The nanobody covers a mixed surface on a bacterial DUF4258 domain-containing protein: an acidic N-terminal stretch, a hydrophobic patch beside a helix, and neighboring strands and an acidic loop.

Target sequence: MTGGDALDEFAFSRHAREEIQRRNIAESEVVAVLRQPEQVVPGHGGLQVYQSRIPVQGKQFLLRLVVNDAVDPAVVVTVYRTSKIDKYWRSE

Starting nanobody: QVQLVESGGGLVQAGGSLRLSCAASGNISNFYRVGWYRQTPGSQRELVATIYAIRGRFAGNTNYVDSVKGRFTISGDNAKNTVYLQMSSLKPEDTAVYYCNLKEFSDTSLKSYNYWGQGTQVTVSS

This is the structural model for those sequences.
């Protein structure tokens, strides 16, 4: 019996919380992308990027969540949207 | 309730290869991350390799600790609910108990369960 029934939860850095508010990103969209990203791709410095395309007023953006999961619990380091989807999208 | 069973450990000569398996039982539709960890006596567990899942399917994105890059490969088989760690060019410092860890979302929030296997011993002789 490991006793490992304790729940972990993704943490958000202060910077990530500030960016979510400053960039007017819905918290529900952040949760949805963390739970079910279209892609998880490598980021800089060993970080991972959870990302999904989202429509904003009829225009497609890529919501990118930069995550440090080398720590436990994992930490969302920053969040942003970009219209430059092709720059970051993994075709395979 | 998810159970993880590791297998494939054993004694191997330096430079040799082993393939570890982590078989998951139960319905794991919300899992998002599986990791291999290793531990030597007197030390904390060390993350070795990670594979990510999207919508309960292995997504191919992986990450490795520097000391095993190029030598170890993590992969997943959705049909068998199994994650593998292919270990090549083994060194004596790879000797450890290897553990499988699976993280699965518990509900609609960002809370998740951590599941651990009981471990499999890998011993690399010089």
């Amino acid at each position: 019996m490991t006793g490992g029934d304790a729940l972990d939860e993704f943490a958000f850095s202060r910077h990530a919380r500030e960016e979510i508010q400053r960039r007017n990103i819905a918290e529900s969209e952040v949760v949805a992308v963390l739970r079910q990203p279209e892609q998880v791709v490598p980021g800089h410095g060993g970080l991972q990027v959870y990302q999904s395309r989202i429509p904003v007023q009829g225009k497609q953006f890529l919501l990118r969540l930069v995550v440090n999961d080398a720590v436990d619990p994992a930490v969302v380091v920053t969040v942003y949207r970009t219209s430059k989807i092709d720059k970051y999208w993994r075709s395979e | 309730q998810v159970q993880l069973v590791e297998s494939g450990g054993g004694l191997v000569q330096a430079g040799g290869s082993l393939r570890l398996s982590c078989a998951a039982s139960g319905n794991i539709s919300n899992f998002y991350r599986v990791g291999w960890y290793r531990q030597t006596p007197g030390s904390q567990r060390e993350l070795v390799a990670t594979i990510y899942a999207i919508r309960g399917r292995f997504a191919g994105n992986t990450n490795y600790v520097d000391s095993v890059k190029g030598r170890f490969t993590i992969s997943g088989d959705n049909a068998k609910n199994t994650v593998y760690l292919q270990m090549s060019s083994l060194k004596p410092e790879d000797t450890a108990v290897y553990y499988c860890n699976l993280k699965e979302f518990s509900d609609t929030s960002l809370k998740s369960y951590n599941y651990w296997g009981q471990g499999t011993q890998v011993t690399v002789s010089s």

All structures and binding outcomes here are computed rather than measured. Numbering is sequential along each chain, not by an antibody scheme. Mutations are always in the binder, and each variant is built on and compared with the baseline, the best design so far.

Say we engineer p.Tyr52Gly and p.Thr108Val into the binder. Is the prediction a gain, a loss, or no real change in binding?

A large loss, with no reliable binding mode. Glycine removes the CDR2 ring that rests against target Val40, Gln48 and Tyr50 and hydrogen-bonds to Asp69. That probably matters more than changing CDR3's peripheral Thr108, though neither mutation is tested alone.

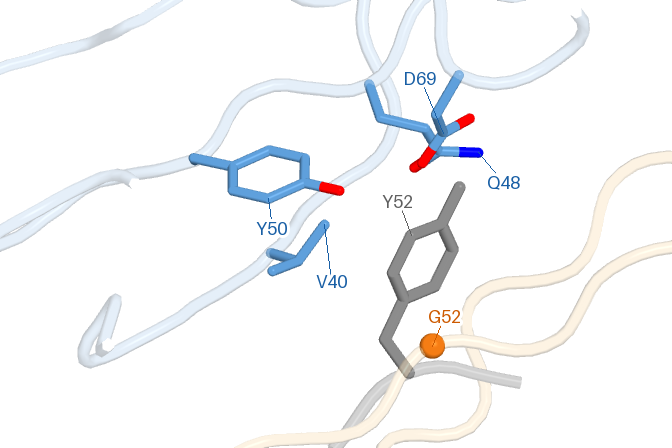
The p.Tyr52Gly site, old side chain gray and new residue orange, with target Val40, Gln48, Tyr50 and Asp69 in blue. Only one of the repeated predictions is pictured each time, with dashes for its possible hydrogen bonds; only those that persist from model to model count as bonds in the text.

With p.Thr108Ile and p.Lys111Asp, is predicted binding increased, decreased, or unchanged?

Sharply decreased, and the complex becomes uncertain. Lys111 in CDR3 lies against target Leu7 and Glu9, so aspartate may be repelled by this acidic stretch.

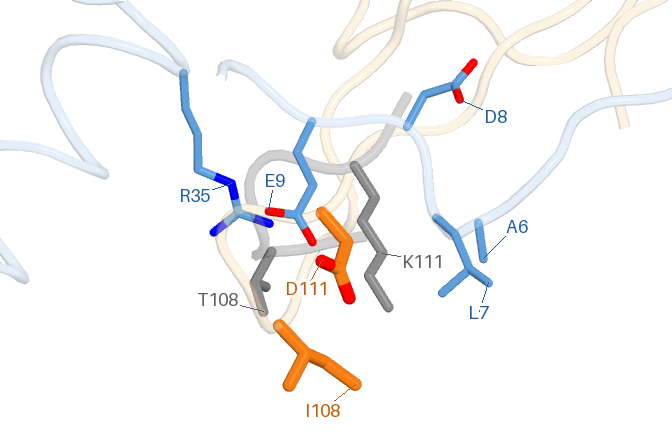
Mutations p.Lys111Asp and p.Thr108Ile with target Leu7, Asp8, Glu9 and Arg35.

Is the variant with p.Ile54Val and p.Ser112Ala expected to bind less well than the baseline?

No, about as well, and the baseline stays. The shorter Val54 in CDR2 keeps target Glu38 and Gln39 but loses Pro37 and Val40. In CDR3, Ala112 shifts its backbone hydrogen bond from target Asp8 to Leu7 and leans on that leucine, perhaps compensating.

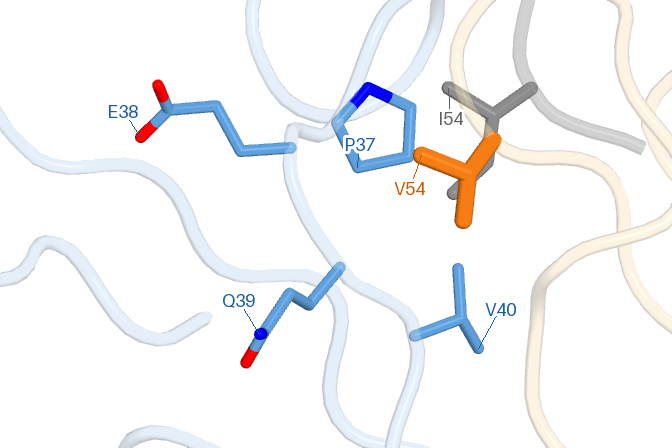
Mutation p.Ile54Val beside target Pro37 through Val40.

Suppose we introduce p.Tyr52Trp and p.Tyr113Asn. Gain, loss, or no real change in modelled binding?

A large loss, with no dependable placement. Tryptophan is aromatic but bulkier, and lacks the hydroxyl suited to target Asp69. Asparagine meanwhile removes the CDR3 ring touching target Leu7. Either could be responsible.

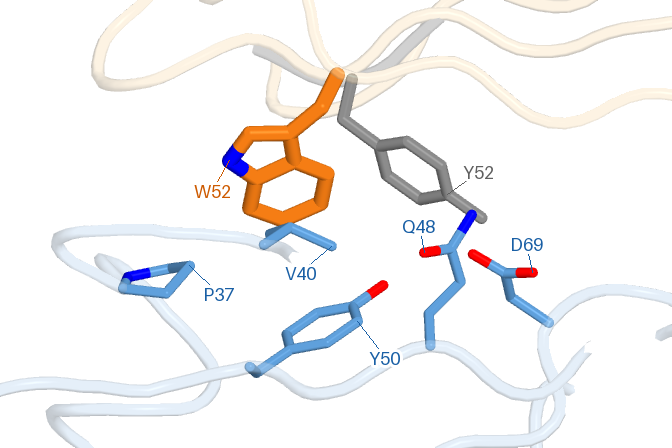
Mutation p.Tyr52Trp with target Val40, Gln48, Tyr50 and Asp69.

Do p.Thr108Ala, p.Ser109Gly and p.Ser112Thr increase predicted binding, decrease it, or leave it unchanged?

They increase it, and all three enter the baseline. Thr112 keeps the backbone bond to target Asp8 and, with an extra methyl, reaches Phe10. Ala108 still skims target Arg35, and Gly109 retains its backbone bond there. Binder Ser106 now also bonds to that arginine, and binder Phe105 reaches target Leu34. Smaller side chains may help the loop settle, but the contributions cannot be separated.

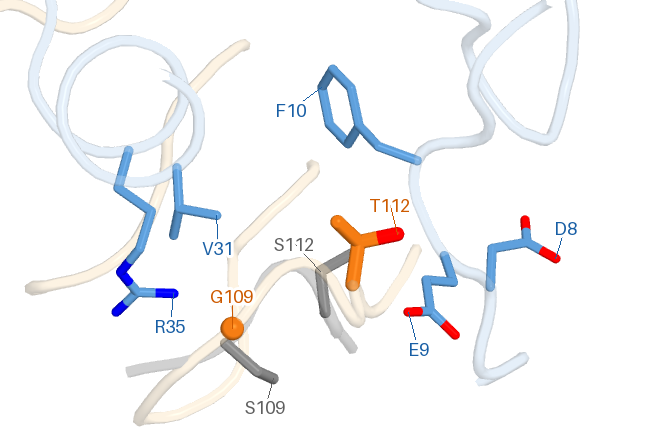
Mutations p.Ser112Thr and p.Ser109Gly with target Asp8, Phe10 and Arg35.

Is a variant carrying p.Tyr52Met, p.Leu110Ile and p.Lys111Asn predicted to bind less well than the baseline?

Yes, far less well. Met52 touches only target Asp69, without the hydrogen bond. In CDR3, Ile110 trades target Leu34 for Glu9, while Asn111 gives up a positive charge and contact with Glu9, bonding instead to the target's Asp8 backbone. Lost hydrophobic contact plausibly contributes.

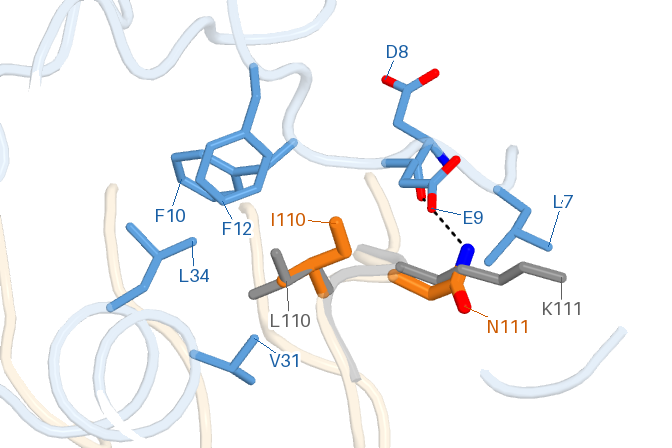
Mutations p.Leu110Ile and p.Lys111Asn with target Leu7 through Phe10, Phe12, Val31 and Leu34.

Say we make p.Lys103Tyr and p.Ser106Gln. Is the computed result a gain, a loss, or no real change?

A large loss, leaving the interface unresolved. Tyrosine cannot replace the salt bridge from CDR3's Lys103 to target Asp72. Binder Ser106 meets target Arg35 through its backbone, so the lost charge seems the likelier cause.

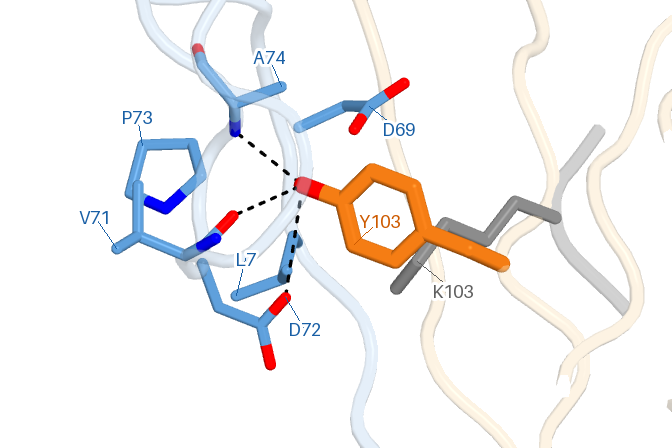
Mutation p.Lys103Tyr with target Leu7, Asp69 and Asp72.

How would you classify predicted binding after p.Asp107Ser and p.Gly109Lys: increased, decreased, or unchanged?

Greatly decreased, with no trustworthy fit. Both baseline residues hydrogen-bond to target Arg35 through their backbones. Lysine brings bulk and like charge near that arginine, which may disrupt the turn.

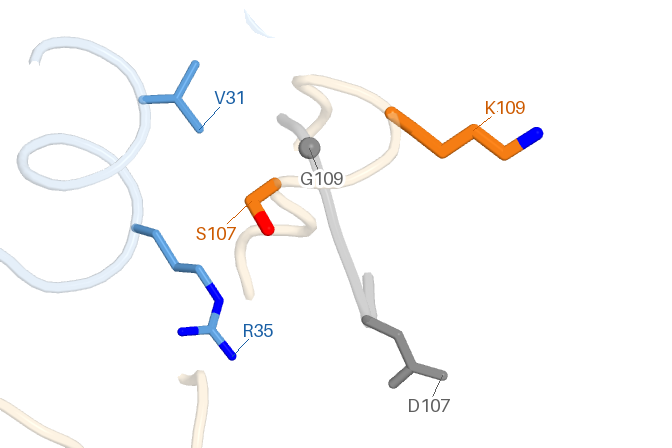
Mutations p.Gly109Lys and p.Asp107Ser with target Val31 and Arg35.

Should we expect the p.Tyr52Arg and p.Leu110Val variant to bind less well than the baseline?

Yes, much less well. Arg52 bonds to the target's Leu34 backbone and touches Pro37 and Tyr50, abandoning Val40, Gln48 and Asp69. Val110 keeps target Val31 and Leu34 but loses Phe10, including the backbone bond, and Phe12. Valine appears too short to span the patch.

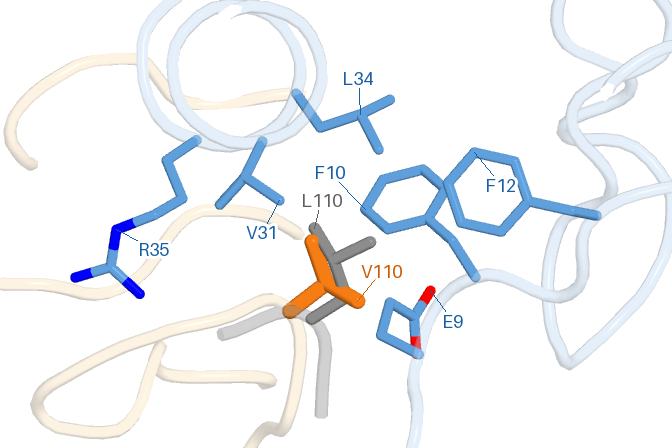
Mutation p.Leu110Val with target Phe10, Phe12, Val31 and Leu34.

Suppose we build in p.Ala108Thr, p.Gly109Ser and p.Leu110Ile. Gain, loss, or no real change in predicted binding?

A loss. The restored Thr108 and Ser109 meet target Arg35 as before, and Ile110 keeps leucine's partners while adding target Glu9. The contacts do not explain the decline.

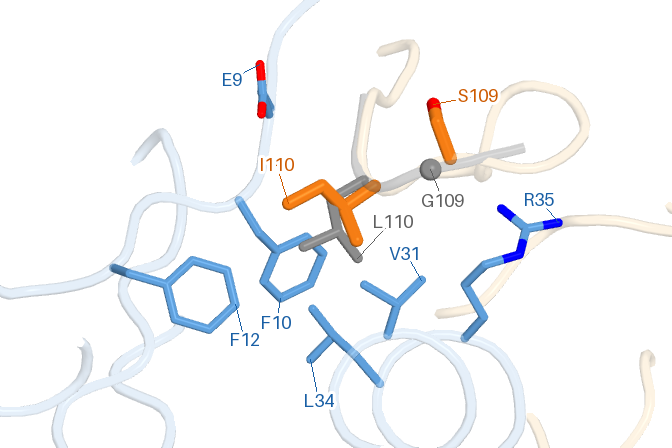
Mutations p.Leu110Ile and p.Gly109Ser with target Phe10, Phe12, Leu34 and Arg35.

With p.Phe105Leu, p.Asp107Arg and p.Leu110Val, is modelled binding increased, decreased, or unchanged?

Steeply decreased, and no clear arrangement emerges. Binder Phe105 and Leu110 both cover target Phe10 and Leu34, so shrinking them probably loosens the hydrophobic core of the interface. The new arginine may also repel target Arg35.

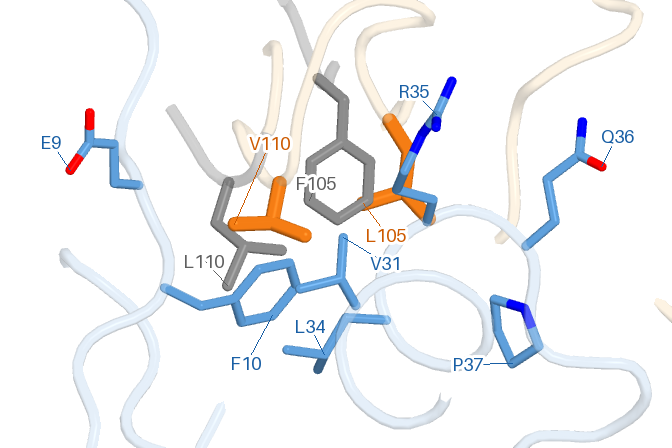
Mutations p.Leu110Val and p.Phe105Leu with target Phe10, Val31, Leu34 and Arg35.

Is the variant with p.Phe105Asn and p.Lys111Asp predicted to bind less well than the baseline?

Yes, far less well, and its placement is uncertain. A small polar amide replaces the ring against target Phe10, Leu34 and Arg35, and an acid replaces the lysine beside target Glu9. Both are plausible mismatches.

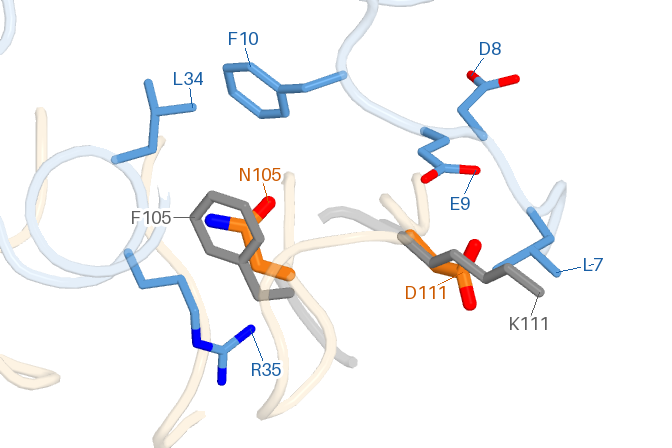
Mutations p.Phe105Asn and p.Lys111Asp, overlaid on the baseline pose, with target Glu9, Phe10, Leu34 and Arg35.

Say we engineer p.Glu104Gln and p.Asp107Pro. Gain, loss, or no real change in computed binding?

A gain, and both join the baseline. Position 104 in CDR3 has no lasting target contact before or after, and Pro107 keeps the backbone bond to target Arg35, so contacts offer no explanation. Proline may stiffen the turn, or shedding negative charge may suit this acidic target.

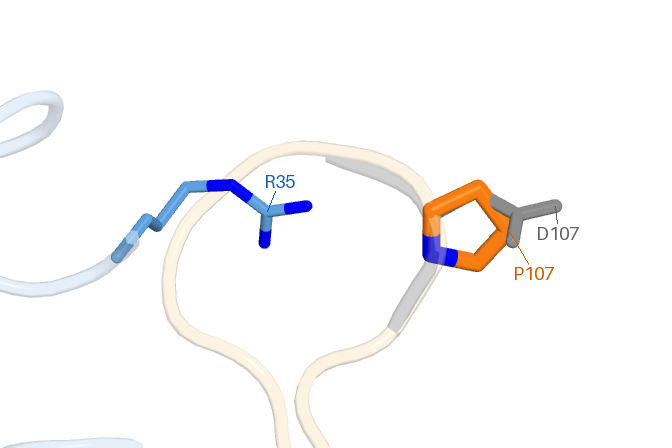
Mutation p.Asp107Pro beside target Arg35.

Do p.Ile54Val and p.Asn114Gly leave predicted binding increased, decreased, or unchanged?

Decreased. Val54 keeps target Glu38 but loses Pro37 and Gln39. Gly114 in CDR3 loses a backbone bond to target Asp5, merely grazing it and Gly4. The same valine is tolerated alongside p.Ser112Ala, which points tentatively to the glycine.

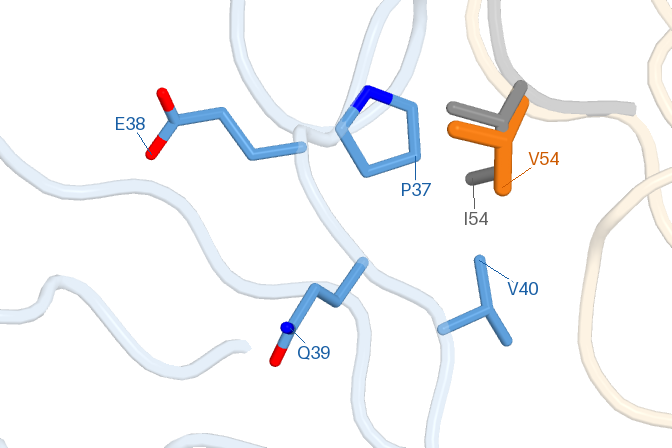
Mutation p.Ile54Val with target Pro37, Glu38, Gln39 and Val40.

Is the p.Gly109Tyr and p.Asn114His variant expected to bind less well than the baseline?

Yes, much less well, without a credible complex. Tyrosine may crowd the turn at target Arg35, while histidine could disturb the backbone bond to target Asp5.

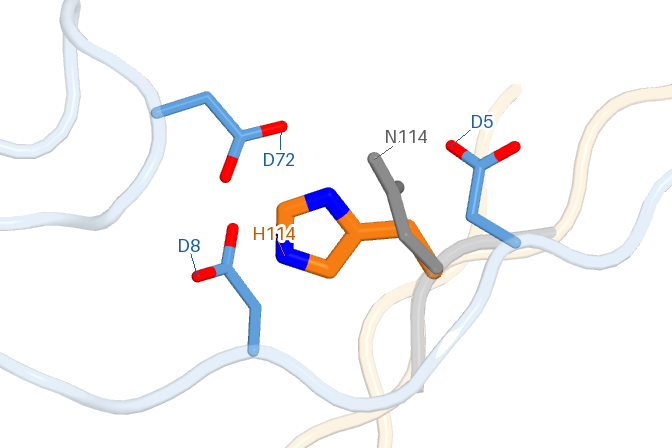
Mutation p.Asn114His, overlaid on the baseline pose, with target Asp5, Asp8 and Asp72.

Suppose we introduce p.Tyr32Glu and p.Thr112Asn. Is the prediction a gain, a loss, or no real change?

A large loss, with no settled binding mode. Tyr32 in CDR1 and Thr112 in CDR3 both touch target Phe10. Their replacements are more polar and probably cover its ring poorly, and glutamate adds negative charge near an acidic surface.

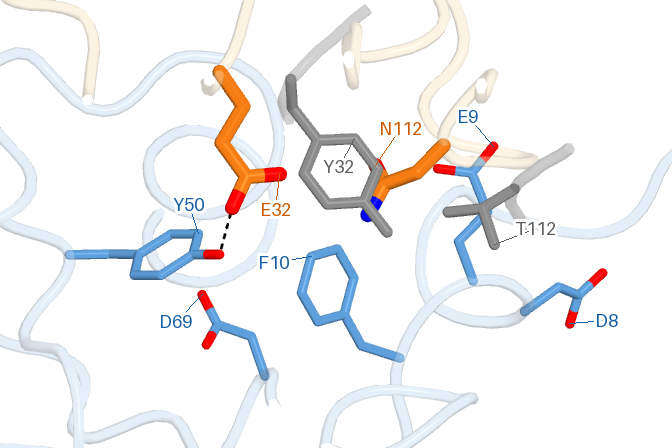
Mutations p.Thr112Asn and p.Tyr32Glu with target Asp8, Phe10, Tyr50 and Asp69.

After p.Ser106Asn and p.Leu110Gly, is computed binding increased, decreased, or unchanged?

Greatly decreased, and the fit cannot be trusted. Glycine deletes the side chain nestled among target Phe10, Phe12, Val31 and Leu34. That is the likelier cause, since Asn106 could in principle keep the backbone bond to target Arg35.

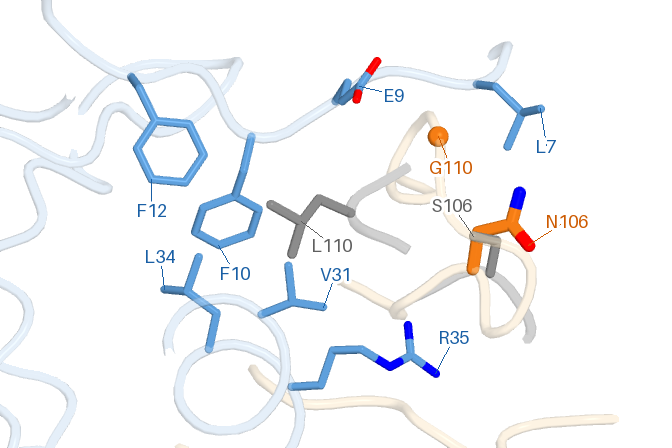
Mutations p.Leu110Gly and p.Ser106Asn, overlaid on the baseline pose, with target Phe10, Phe12, Val31, Leu34 and Arg35.

Is a variant carrying p.Tyr32Ile and p.Thr112Tyr predicted to bind less well than the baseline?

No, it is predicted to bind better, and both mutations are kept. Ile32 retains target Phe10 and adds Tyr50. Tyr112 preserves the backbone bond to target Asp8, lies against Asp8, Glu9, Phe10 and Ala74, and hydrogen-bonds to Asp72 and the Ala74 backbone. A hydroxyl-tipped ring seems well suited to bridging strand and loop, although Ile32 may share the credit.

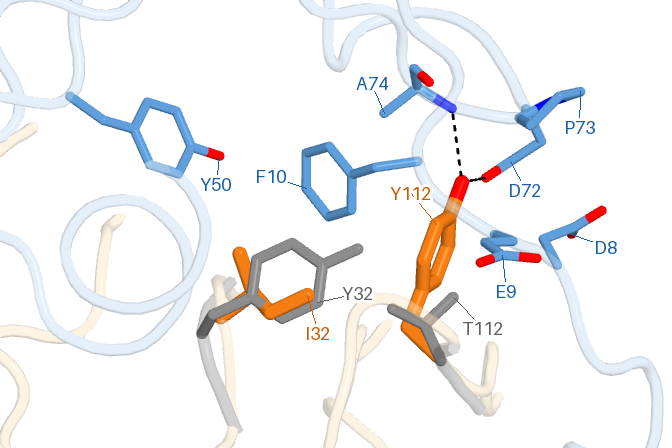
Mutations p.Thr112Tyr and p.Tyr32Ile with target Asp8, Phe10, Tyr50, Asp72 and Ala74.

That variant is the best design overall, with a confidently modelled interface and far better predicted binding than the start. It carries p.Tyr32Ile, p.Glu104Gln, p.Asp107Pro, p.Thr108Ala, p.Ser109Gly and p.Ser112Tyr.

Final sequence: QVQLVESGGGLVQAGGSLRLSCAASGNISNFIRVGWYRQTPGSQRELVATIYAIRGRFAGNTNYVDSVKGRFTISGDNAKNTVYLQMSSLKPEDTAVYYCNLKQFSPAGLKYYNYWGQGTQVTVSS

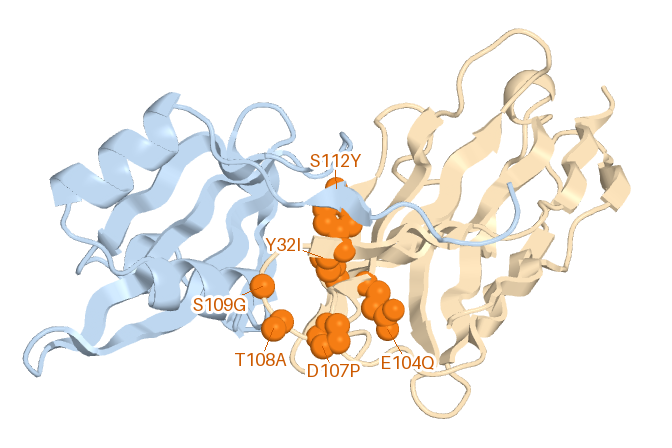
The final complex, target pale blue and binder pale orange, with side chains that differ from the start as orange spheres.

Because mutations always come in groups here, preferences at single positions are inferences. The predictions favor hydrophobic cover over the target's Phe10 patch, supplied by binder Leu110, Phe105 and Ile32. They favor tyrosines at binder positions 52 and 112, where ring contacts combine with hydrogen bonds to target Asp69 and Asp72 respectively. Lysines at binder positions 103 and 111 complement target Asp72 and Glu9. Around target Arg35, the binder's backbone does the bonding, and a compact Pro107, Ala108, Gly109 turn fares best.

The predictions argue against replacing binder Tyr52 or Lys103, shrinking Phe105 or Leu110, putting acids at binder positions 32 or 111, and adding large or positively charged side chains to the turn facing target Arg35.